# Mutations in an antibody Fv modelled against wheat tryptophan synthase

The target was a segment of tryptophan synthase from durum wheat (Triticum turgidum subsp. durum). Its site was a largely nonpolar surface spanning helix, strands and loops.

Target sequence: MLTEVIPELSCPIVLFTYYNPILKNGVRNFMAKIKQAGVHGLVVPDLPLEETTLLRSEATMHNIELVLK

Starting Fv: VH: EVQLLESGGGLVQPGGSLRLSCAVSGITFSKHFFNWVRQAPGKGLEWIGIIYVKGLTNYATWAKGRFTISRDNSKNTVYLQMNSLRAEDTAVYYCARTNPGSRGGTSFGLWGQGTLVTVSS VL: DIQMTQSPSSVSASVGDRVTITCQSSPSISSYGLSWYQQKPGKAPKLLIYEASTLQSGVPSRFSGSGSGTDFTLTISSLQPEDFATYYCGGGGGIFSPITFGGGTKVEIK

In silico complex, binder last:
Amino acid sequence: MLTEVIPELSCPIVLFTYYNPILKNGVRNFMAKIKQAGVHGLVVPDLPLEETTLLRSEATMHNIELVLK
Amino acid sequence: EVQLLESGGGLVQPGGSLRLSCAVSGITFSKHFFNWVRQAPGKGLEWIGIIYVKGLTNYATWAKGRFTISRDNSKNTVYLQMNSLRAEDTAVYYCARTNPGSRGGTSFGLWGQGTLVTVSS
Amino acid sequence: DIQMTQSPSSVSASVGDRVTITCQSSPSISSYGLSWYQQKPGKAPKLLIYEASTLQSGVPSRFSGSGSGTDFTLTISSLQPEDFATYYCGGGGGIFSPITFGGGTKVEIK
């Protein structure tokens, strides 16, 4: 007989930031802070298209989803 | 059923210290960000700071150095330590949860009732 | 810290009126970062709108928000007796950015 488990769902936390704070912190340092804050994803509204691939790659290394648009 | 309940307010002399508590029930405390916001009598809202899941904090510039936010996951409680209190710190102090469904980090859909701190000689 | 300039500071209006409240940020912020609150005397603030235009669950549809960049607006399309209160905008520039409230707008019965 299986006991039904109803998990208390914590929605993945996705917050926004601007690109310049990421650069000023250093990308790796910023992703580490995000992870320590318990944030799982970022929206970067002003991210230039040409920077998207590198930033997403670094975010993925830290288990952070870069949400585009 | 979900509740944030502030306590610890009262009368304190200038230069004194006071620790406020925010008891949280009805949600998984350890997975949420909590904020302190104050309101002086007849005045507007003023954000003090936030505590994130793993204890990292961020503060309004005016609050740094005098106010410290902490949390105790075993007691489902957020604290505000206030030091070197002044008359202008007289206010109702609210705790508020950051909305988990918002990308802004600035929306507070769940508030406590507030606790009054009076700083007076 | 971001500055939020809210106007008007008060408005006198009748039931049924359209009321518009504005909030101007300096510097500009993403609409993700802008919220509106209602507060009645002796009560905690109540969230009305988040992400500039998204209606909070349980809030009547006569409330709406709009704007982007530096200029944001809360509109009450047809004022009701229970809407007499003080309204605040609040916002920030993203994670790790301080949050700032506007000075408030008191909506009073004419």
């Amino acid at each position: 007989m299986l006991t039904e488990v109803i998990p208390e769902l914590s929605c993945p936390i996705v917050l926004f930031t601007y690109y310049n704070p990421i650069l000023k912190n250093g990308v790796r340092n910023f992703m580490a802070k995000i992870k320590q804050a318990g944030v799982h994803g970022l929206v970067v509204p002003d991210l230039p298209l040409e920077e998207t691939t590198l930033l997403r790659s670094e975010a993925t290394m830290h288990n952070i989803e870069l949400v585009l648009k | 059923e979900v509740q944030l309940l502030e306590s610890g307010g009262g009368l304190v002399q200038p230069g004194g210290s006071l620790r406020l508590s925010c008891a949280v029930s009805g949600i998984t405390f350890s997975k949420h960000f909590f904020n302190w916001v104050r309101q002086a009598p007849g005045k507007g809202l003023e954000w003090i700071g936030i505590i994130y899941v793993k204890g990292l904090t961020n503060y309004a510039t005016w609050a740094k150095g005098r106010f410290t936010i902490s949390r105790d996951n075993s007691k489902n409680t957020v604290y505000l330590q206030m030091n070197s209190l002044r008359a202008e710190d007289t206010a109702v102090y609210y705790c508020a949860r950051t909305n988990p469904g918002s990308r802004g980090g600035t929306s507070f859909g769940l508030w406590g009732q507030g606790t009054l701190v009076t700083v007076s000689s | 810290d971001i500055q939020m300039t809210q106007s008007p500071s008060s408005v006198s209006a009748s039931v049924g009126d359209r009321v518009t409240i504005t909030c101007q940020s300096s510097p500009s912020i993403s609409s993700y970062g802008l919220s509106w609150y209602q507060q009645k005397p002796g009560k905690a603030p109540k969230l009305l709108i988040y992400e500039a235009s998204t209606l909070q669950s349980g809030v009547p549809s006569r409330f709406s928000g709009s704007g982007s960049g530096t200029d944001f607006t809360l509109t009450i399309s047809s004022l009701q007796p229970e809407d007499f209160a003080t309204y605040y905008c609040g916002g920030g520039g993203g994670i790790f950015s301080p949050i700032t409230f506007g000075g408030g707008t008191k909506v009073e019965i004419k």

HC and LC denote the binder's heavy and light chains, and numbering is sequential along each chain. All structures and mutation effects were computed, not measured. Each candidate was made from, and compared with, the best design so far, called the working design.

Initially, HC Arg103 and LC Ile95 formed backbone hydrogen bonds with target strand residue Phe16, while LC Phe96 lay against target helix residues Phe30, Lys33, Ile34 and Ala37.

## HC p.Val53Leu/p.Arg103Leu

The predicted effect of HC p.Val53Leu/p.Arg103Leu was to improve binding. In CDR-H2, Val53 had only grazed target Ala37, whereas Leu53 contacted Ala37 and Gly38 and formed a backbone hydrogen bond with Ala37. In CDR-H3, Leu103 kept arginine's contact with target Val14 and backbone bond to Phe16, and added Val43. Leucine plausibly suited these valines better than a charged side chain, although the two mutations' contributions were not separated. Both entered the working design.

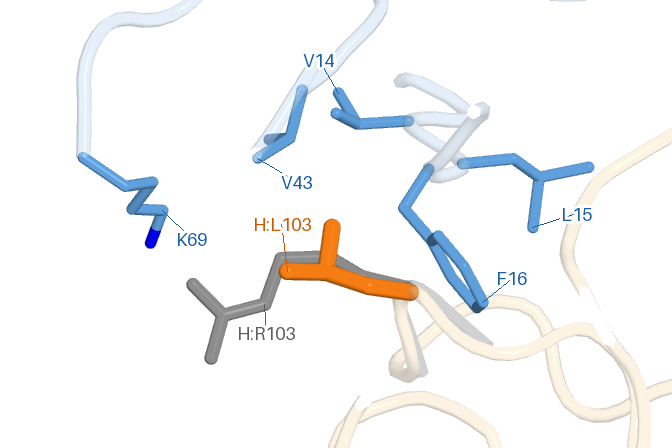
HC p.Arg103Leu near target Val14, Phe16 and Val43, with the old side chain gray, the new one orange and target residues blue. Throughout, dashed lines are the polar contacts of just the one model drawn; the text counts only contacts that most of the models share.

## HC p.Leu103Met/LC p.Phe96Tyr

HC p.Leu103Met/LC p.Phe96Tyr was predicted to make the binder far inferior to the working design. No reliable pose emerged, leaving the new contacts unknown. Methionine replaced the leucine on target Val14 and Val43 with a more flexible chain, and tyrosine added a hydroxyl to the CDR-L3 ring facing the target helix. Either could have disturbed nonpolar packing.

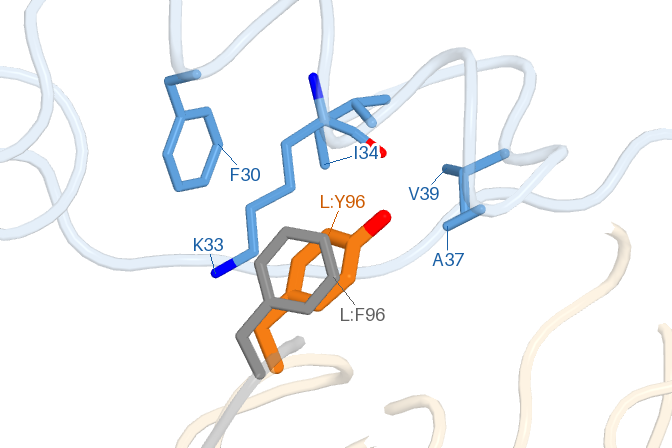
LC p.Phe96Tyr overlaid on the earlier pose, with target Phe30, Lys33, Ile34 and Ala37.

## HC p.Leu56Asn/p.Leu103Glu

Applied to the working design, HC p.Leu56Asn/p.Leu103Glu strongly disfavored predicted binding, and the complex could not be modelled with confidence. CDR-H2 Leu56 had rested on target Lys33, Gln36 and Ala37, and HC Leu103 on the strand valines. Polar replacements probably sacrificed hydrophobic contact, and a carboxylate would be costly to bury against valine.

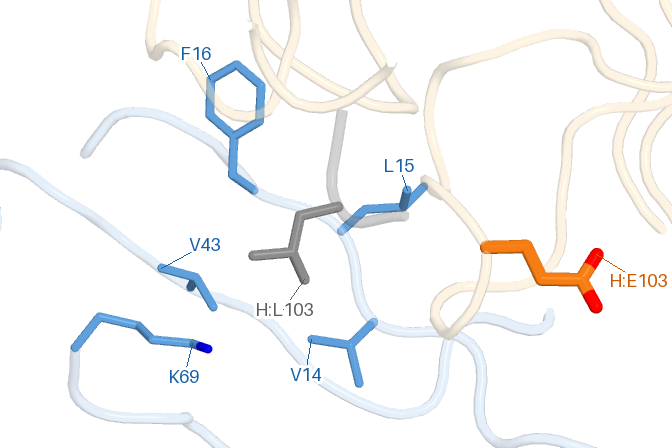
HC p.Leu103Glu overlaid on the earlier pose, with target Val14, Phe16, Val43 and Lys69.

## HC p.Leu56Ile/p.Gly105Leu

With HC p.Leu56Ile/p.Gly105Leu, predicted binding improved. Ile56 retained leucine's contacts with target Lys33, Gln36 and Ala37. In CDR-H3, Leu105 packed against target Leu15, which glycine had scarcely reached, while HC Phe33 lost target Val39. The added leucine-to-leucine contact was a plausible source of the gain, but neither mutation was tested alone. Both were carried forward.

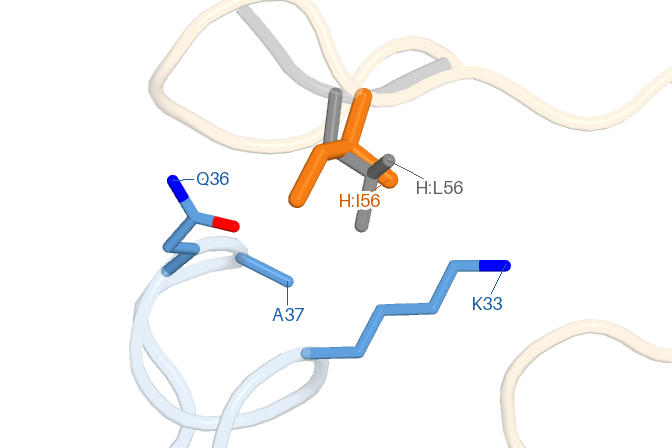
HC p.Leu56Ile beside target Lys33, Gln36 and Ala37.

## HC p.Leu103Pro/LC p.Gly93Ala

The computed effect of HC p.Leu103Pro/LC p.Gly93Ala was to reduce binding. HC Pro103 kept the backbone bond to target Phe16 but traded Val14 and Val43 for Leu15. In CDR-L3, Ala93 contacted target Tyr18, where glycine had only brushed Phe16 and Tyr18. Uncovering the valines may have outweighed this addition, or the mutations may have strained their loops.

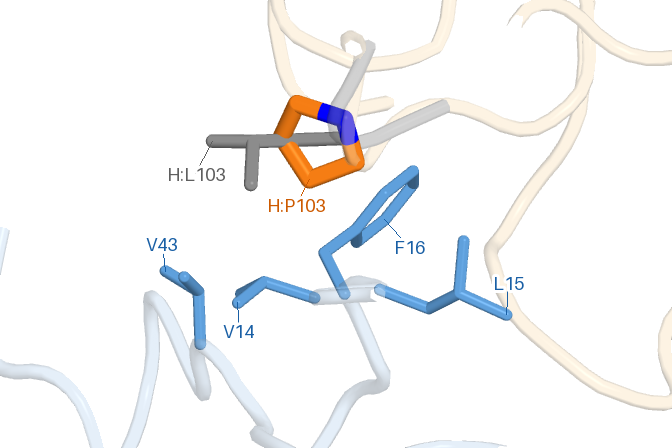
HC p.Leu103Pro with target Val14, Leu15, Phe16 and Val43.

## HC p.Pro100Ile/LC p.Ile95Val

HC p.Pro100Ile/LC p.Ile95Val presumably left the binder far inferior, since predicted binding fell sharply and no dependable pose remained. LC Ile95 had joined target Leu15, Ile34 and Val39 while bonding to the Phe16 backbone, and the shorter valine may have underfilled that space. HC Pro100 had hardly met target Ile13, but its ring may have shaped CDR-H3.

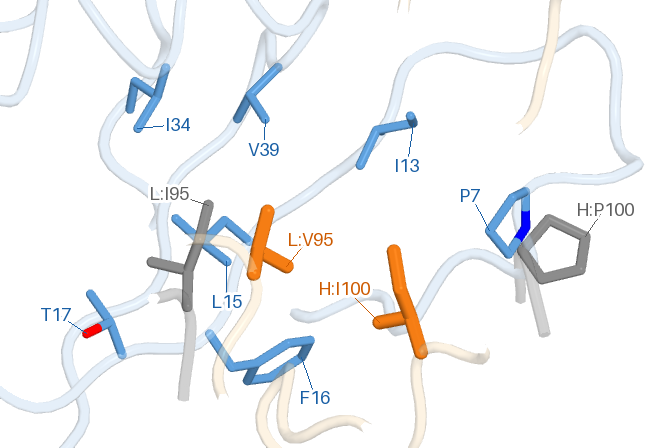
HC p.Pro100Ile and LC p.Ile95Val with target Ile13, Leu15, Phe16, Ile34 and Val39.

## HC p.Phe33Leu/LC p.Tyr32Phe

In the model, HC p.Phe33Leu/LC p.Tyr32Phe disfavored binding. CDR-H1 Phe33 had packed on target Ile13 and Ala37, whereas leucine only skimmed Ile13 and Leu15. HC Leu53 also exchanged its packing on target Ala37 for Ile13. In CDR-L1, Phe32 kept tyrosine's contacts with target Phe16 and Pro45 and added Val43. The smaller HC side chain was the likelier liability, though losing the LC hydroxyl could also have mattered.

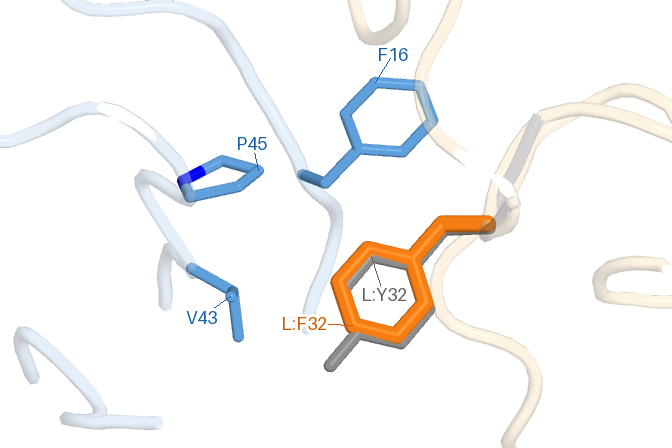
LC p.Tyr32Phe against target Phe16, Val43 and Pro45.

## LC p.Ser30Asp

Predicted binding suffered with LC p.Ser30Asp. This CDR-L1 aspartate preserved serine's contacts with target Phe16 and Tyr18, including the backbone hydrogen bond to Tyr18, and added Pro45. The contacts therefore did not explain the decline. One possibility was the cost of stripping water from a charge beside nonpolar rings.

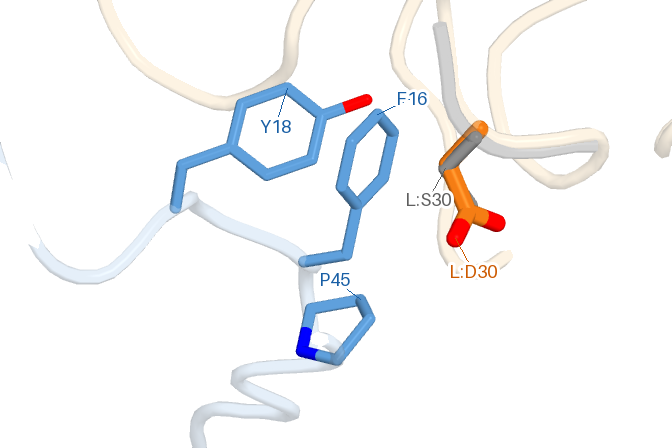
LC p.Ser30Asp near target Phe16, Tyr18 and Pro45.

## LC p.Gly92Phe

What LC p.Gly92Phe did to predicted binding was to reduce it greatly, leaving the pose uncertain. Gly92, in CDR-L3, had made only marginal contact with target Phe16. There may have been no room for a ring, or the loop may have needed backbone angles that favor glycine.

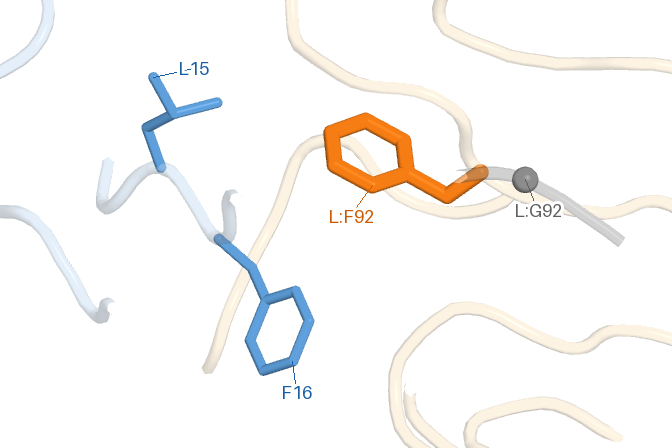
LC p.Gly92Phe with target Leu15 and Phe16.

## LC p.Phe96Tyr

Alone, LC p.Phe96Tyr made the binder far inferior in predicted binding. Tyrosine formed a hydrogen bond to the backbone of target Lys33 and still contacted Lys33 and Ile34, but lost Phe30 and Ala37. Neighboring LC Ile95 lost target Val39. Accommodating the hydroxyl apparently displaced the ring from its nonpolar seat, which could also account for the earlier result with HC Met103.

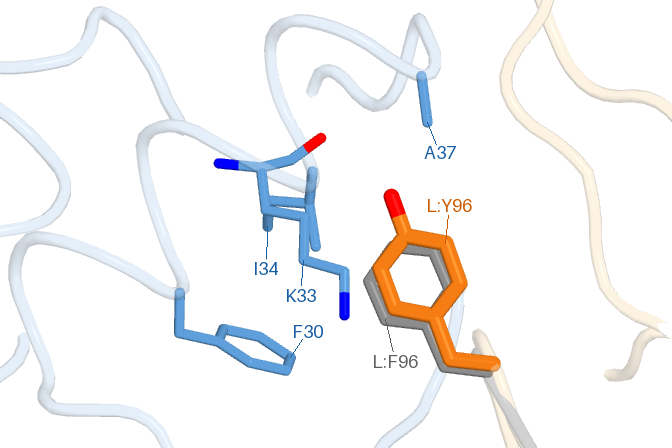
LC p.Phe96Tyr beside target Phe30, Lys33, Ile34 and Ala37.

## HC p.Lys54Leu/p.Pro100Ile

Applied to the working design, HC p.Lys54Leu/p.Pro100Ile heavily disfavored computed binding and gave no trustworthy pose. CDR-H2 Lys54 had lain against target Gln36, a polar neighbor that leucine might suit less well. This was also the second steep decline involving HC Ile100, consistent with a structural role for proline, although another mutation accompanied it each time.

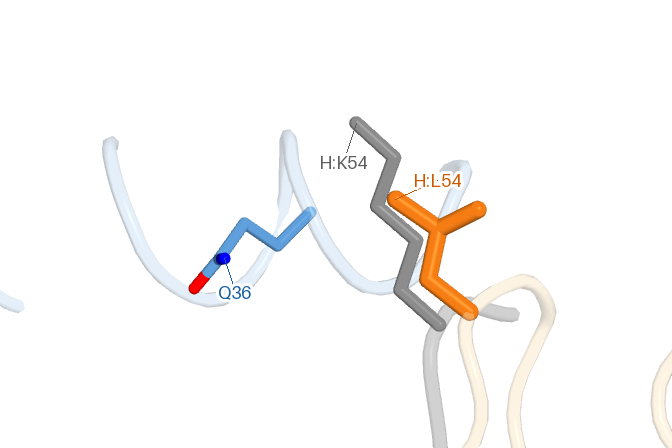
HC p.Lys54Leu overlaid on the earlier pose, with target Gln36.

## HC p.Leu103Ile/LC p.Gly94Val

With HC p.Leu103Ile/LC p.Gly94Val, predicted binding suffered severely and the binder could not be placed reliably. HC Leu103 had covered target Val14 and Val43, while CDR-L3 Gly94 had only grazed target Phe16. Both replacements branch next to the backbone, which might have distorted the loops that hydrogen-bonded to Phe16.

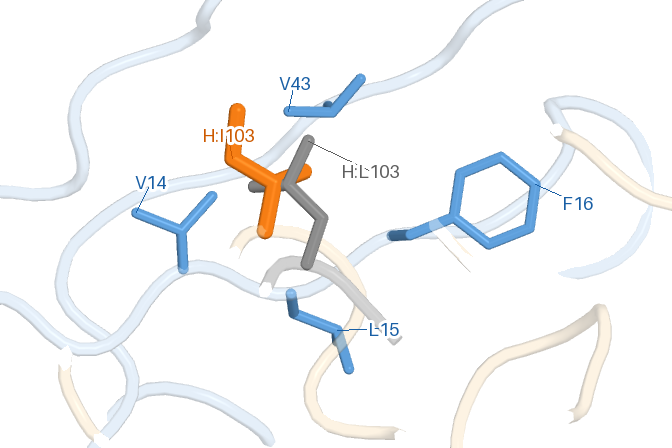
HC p.Leu103Ile with target Val14, Leu15, Phe16 and Val43.

## HC p.Leu105Phe/LC p.Gly92Val

The modelled effect of HC p.Leu105Phe/LC p.Gly92Val was a large reduction in binding, without a well-defined pose. Phenylalanine may have crowded target Leu15, which HC Leu105 had contacted. However, LC Gly92 had already proved intolerant of phenylalanine, so a need for glycine there could also explain the result.

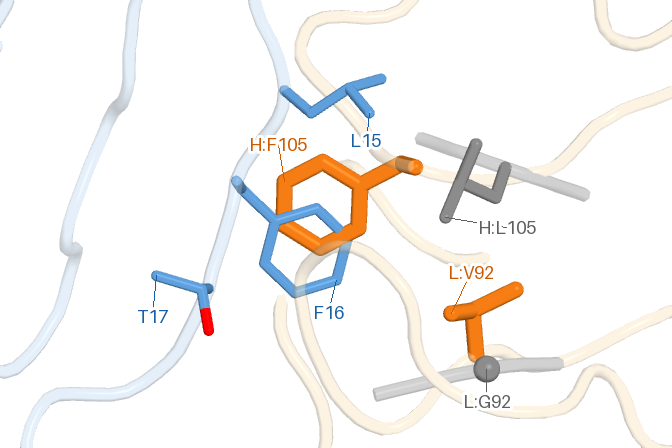
HC p.Leu105Phe and LC p.Gly92Val overlaid on the earlier pose, with target Leu15, Phe16 and Thr17.

## LC p.Gly94Gln

LC p.Gly94Gln was predicted to make the binder superior to the working design. Where glycine had scarcely reached target Phe16, glutamine lay along Phe16, Thr17 and Tyr18. Its methylene groups probably supplied contact surface, while its amide could tolerate the more polar strand-to-loop junction. The mutation joined the working design.

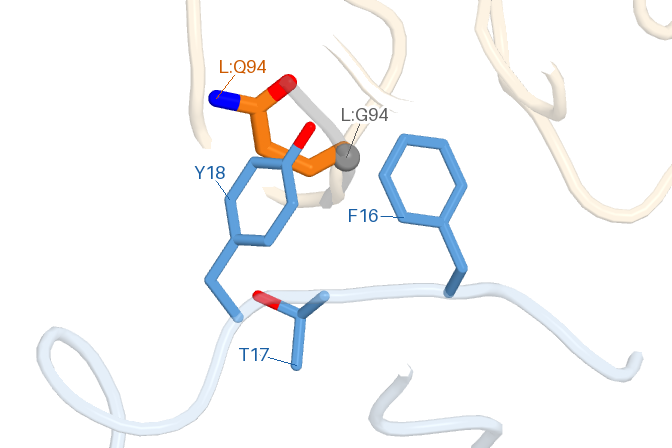
LC p.Gly94Gln along target Phe16, Thr17 and Tyr18.

## HC p.Pro100Leu/LC p.Gln94Leu

In the prediction, HC p.Pro100Leu/LC p.Gln94Leu strongly disfavored binding, and no credible pose was obtained. HC Pro100 had no consistent target contact by this stage, so any cost of replacing it probably arose through loop shape. LC Leu94 also removed the amide beside target Thr17 and Tyr18, and the two effects could not be distinguished.

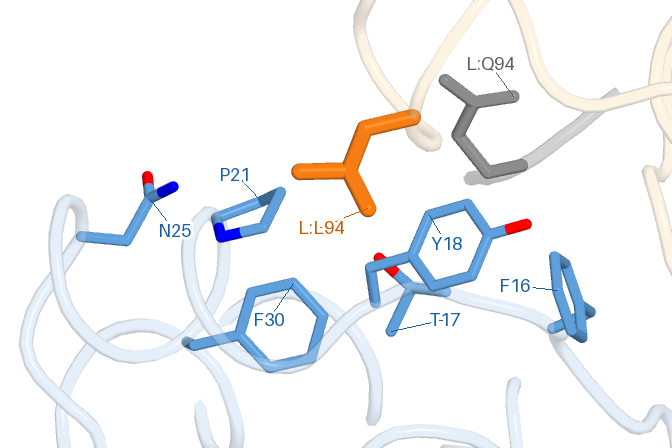
LC p.Gln94Leu with target Phe16, Thr17, Tyr18 and Pro21.

## HC p.Leu103Phe/p.Leu105Gly

Predicted binding was essentially unaffected by HC p.Leu103Phe/p.Leu105Gly. Phe103 kept target Val14, Val43 and the Phe16 backbone bond, and reached Lys69. Gly105 gave up most contact with target Leu15, but HC Phe33 gained Leu15, Gly38 and Val39. These gains and losses may have cancelled. The working design kept both leucines.

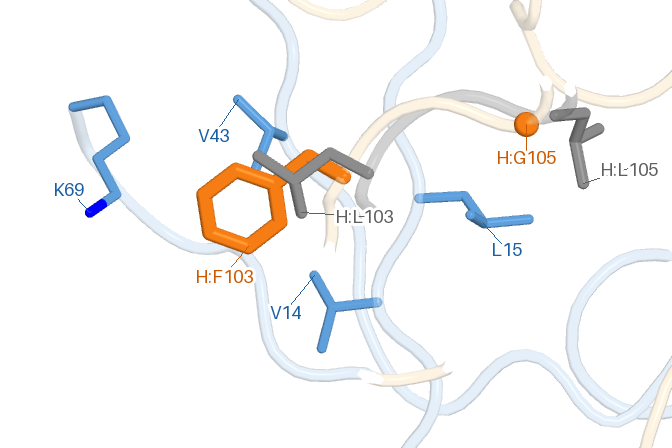
HC p.Leu103Phe and p.Leu105Gly with target Val14, Leu15, Val43 and Lys69.

## LC p.Phe96Tyr with LC Gln94 present

In this background, the predicted effect of LC p.Phe96Tyr was again to reduce binding greatly. Tyrosine contacted target Lys33 and bonded to its backbone, but lost Phe30, Ile34 and Ala37, while HC Ile56 lost target Lys33. The hydrogen bond again appeared a poor exchange for hydrophobic packing.

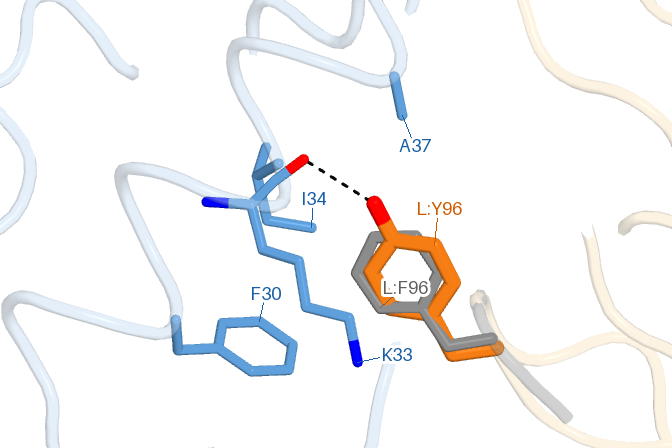
LC p.Phe96Tyr near target Phe30, Lys33, Ile34 and Ala37.

## HC p.Ile56His/LC p.Tyr32Glu

HC p.Ile56His/LC p.Tyr32Glu was expected to make the binder far inferior, and its placement was unresolved. HC Ile56 had covered target Lys33, Gln36 and Ala37, and LC Tyr32 had covered target Phe16, Val43 and Pro45. A more polar ring on the helix and a charge on the nonpolar patch could each have contributed.

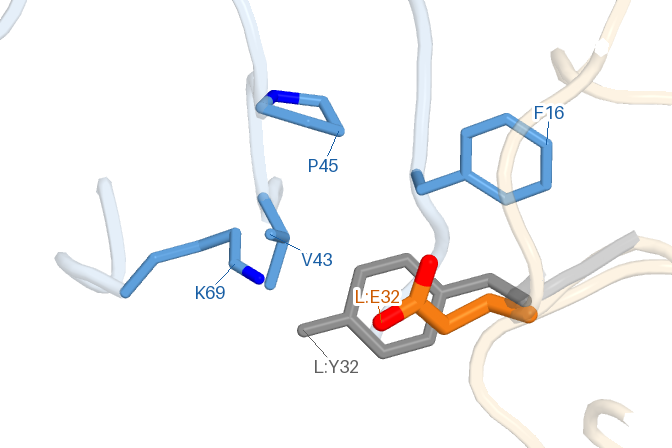
LC p.Tyr32Glu overlaid on the earlier pose, with target Phe16, Val43, Pro45 and Lys69.

## Final design and target preferences

The best design combined HC p.Val53Leu/p.Leu56Ile/p.Arg103Leu/p.Gly105Leu with LC p.Gly94Gln. It had a confidently modelled interface and was predicted to bind far better than the starting Fv.

Final Fv: VH: EVQLLESGGGLVQPGGSLRLSCAVSGITFSKHFFNWVRQAPGKGLEWIGIIYLKGITNYATWAKGRFTISRDNSKNTVYLQMNSLRAEDTAVYYCARTNPGSLGLTSFGLWGQGTLVTVSS VL: DIQMTQSPSSVSASVGDRVTITCQSSPSISSYGLSWYQQKPGKAPKLLIYEASTLQSGVPSRFSGSGSGTDFTLTISSLQPEDFATYYCGGGGQIFSPITFGGGTKVEIK

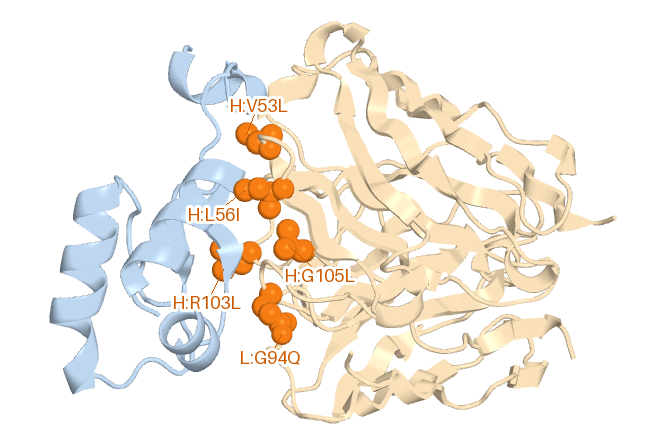
The final complex, with the target pale blue, the binder pale orange and side chains differing from the start as orange spheres.

The predictions favored nonpolar packing around backbone hydrogen bonds from HC 103 and LC Ile95 to target Phe16, and from HC Leu53 to target Ala37. On the target strands, they favored leucine at HC 103 over Val14 and Val43, and leucine at HC 105 on Leu15, with Phe103 plus Gly105 a comparable pairing. LC Ile95 linked strand and helix, and HC Phe33 spanned target Ile13 and Ala37.

The target helix was best served by phenylalanine at LC 96 and an aliphatic residue at HC 56, with HC Tyr52 and Lys54 alongside. Around target Phe16 and Tyr18, the favored arrangement was a small neutral serine at LC 30, an aromatic ring at LC 32 and glutamine at LC 94.

The clearest changes to avoid were a hydroxyl at LC 96, a negative charge at LC 30 and bulk at LC 92. Paired mutations also argued, less directly, against replacing HC Pro100, shortening HC Phe33 or LC Ile95, and placing polar residues at HC 56 or acidic ones at HC 103 or LC 32.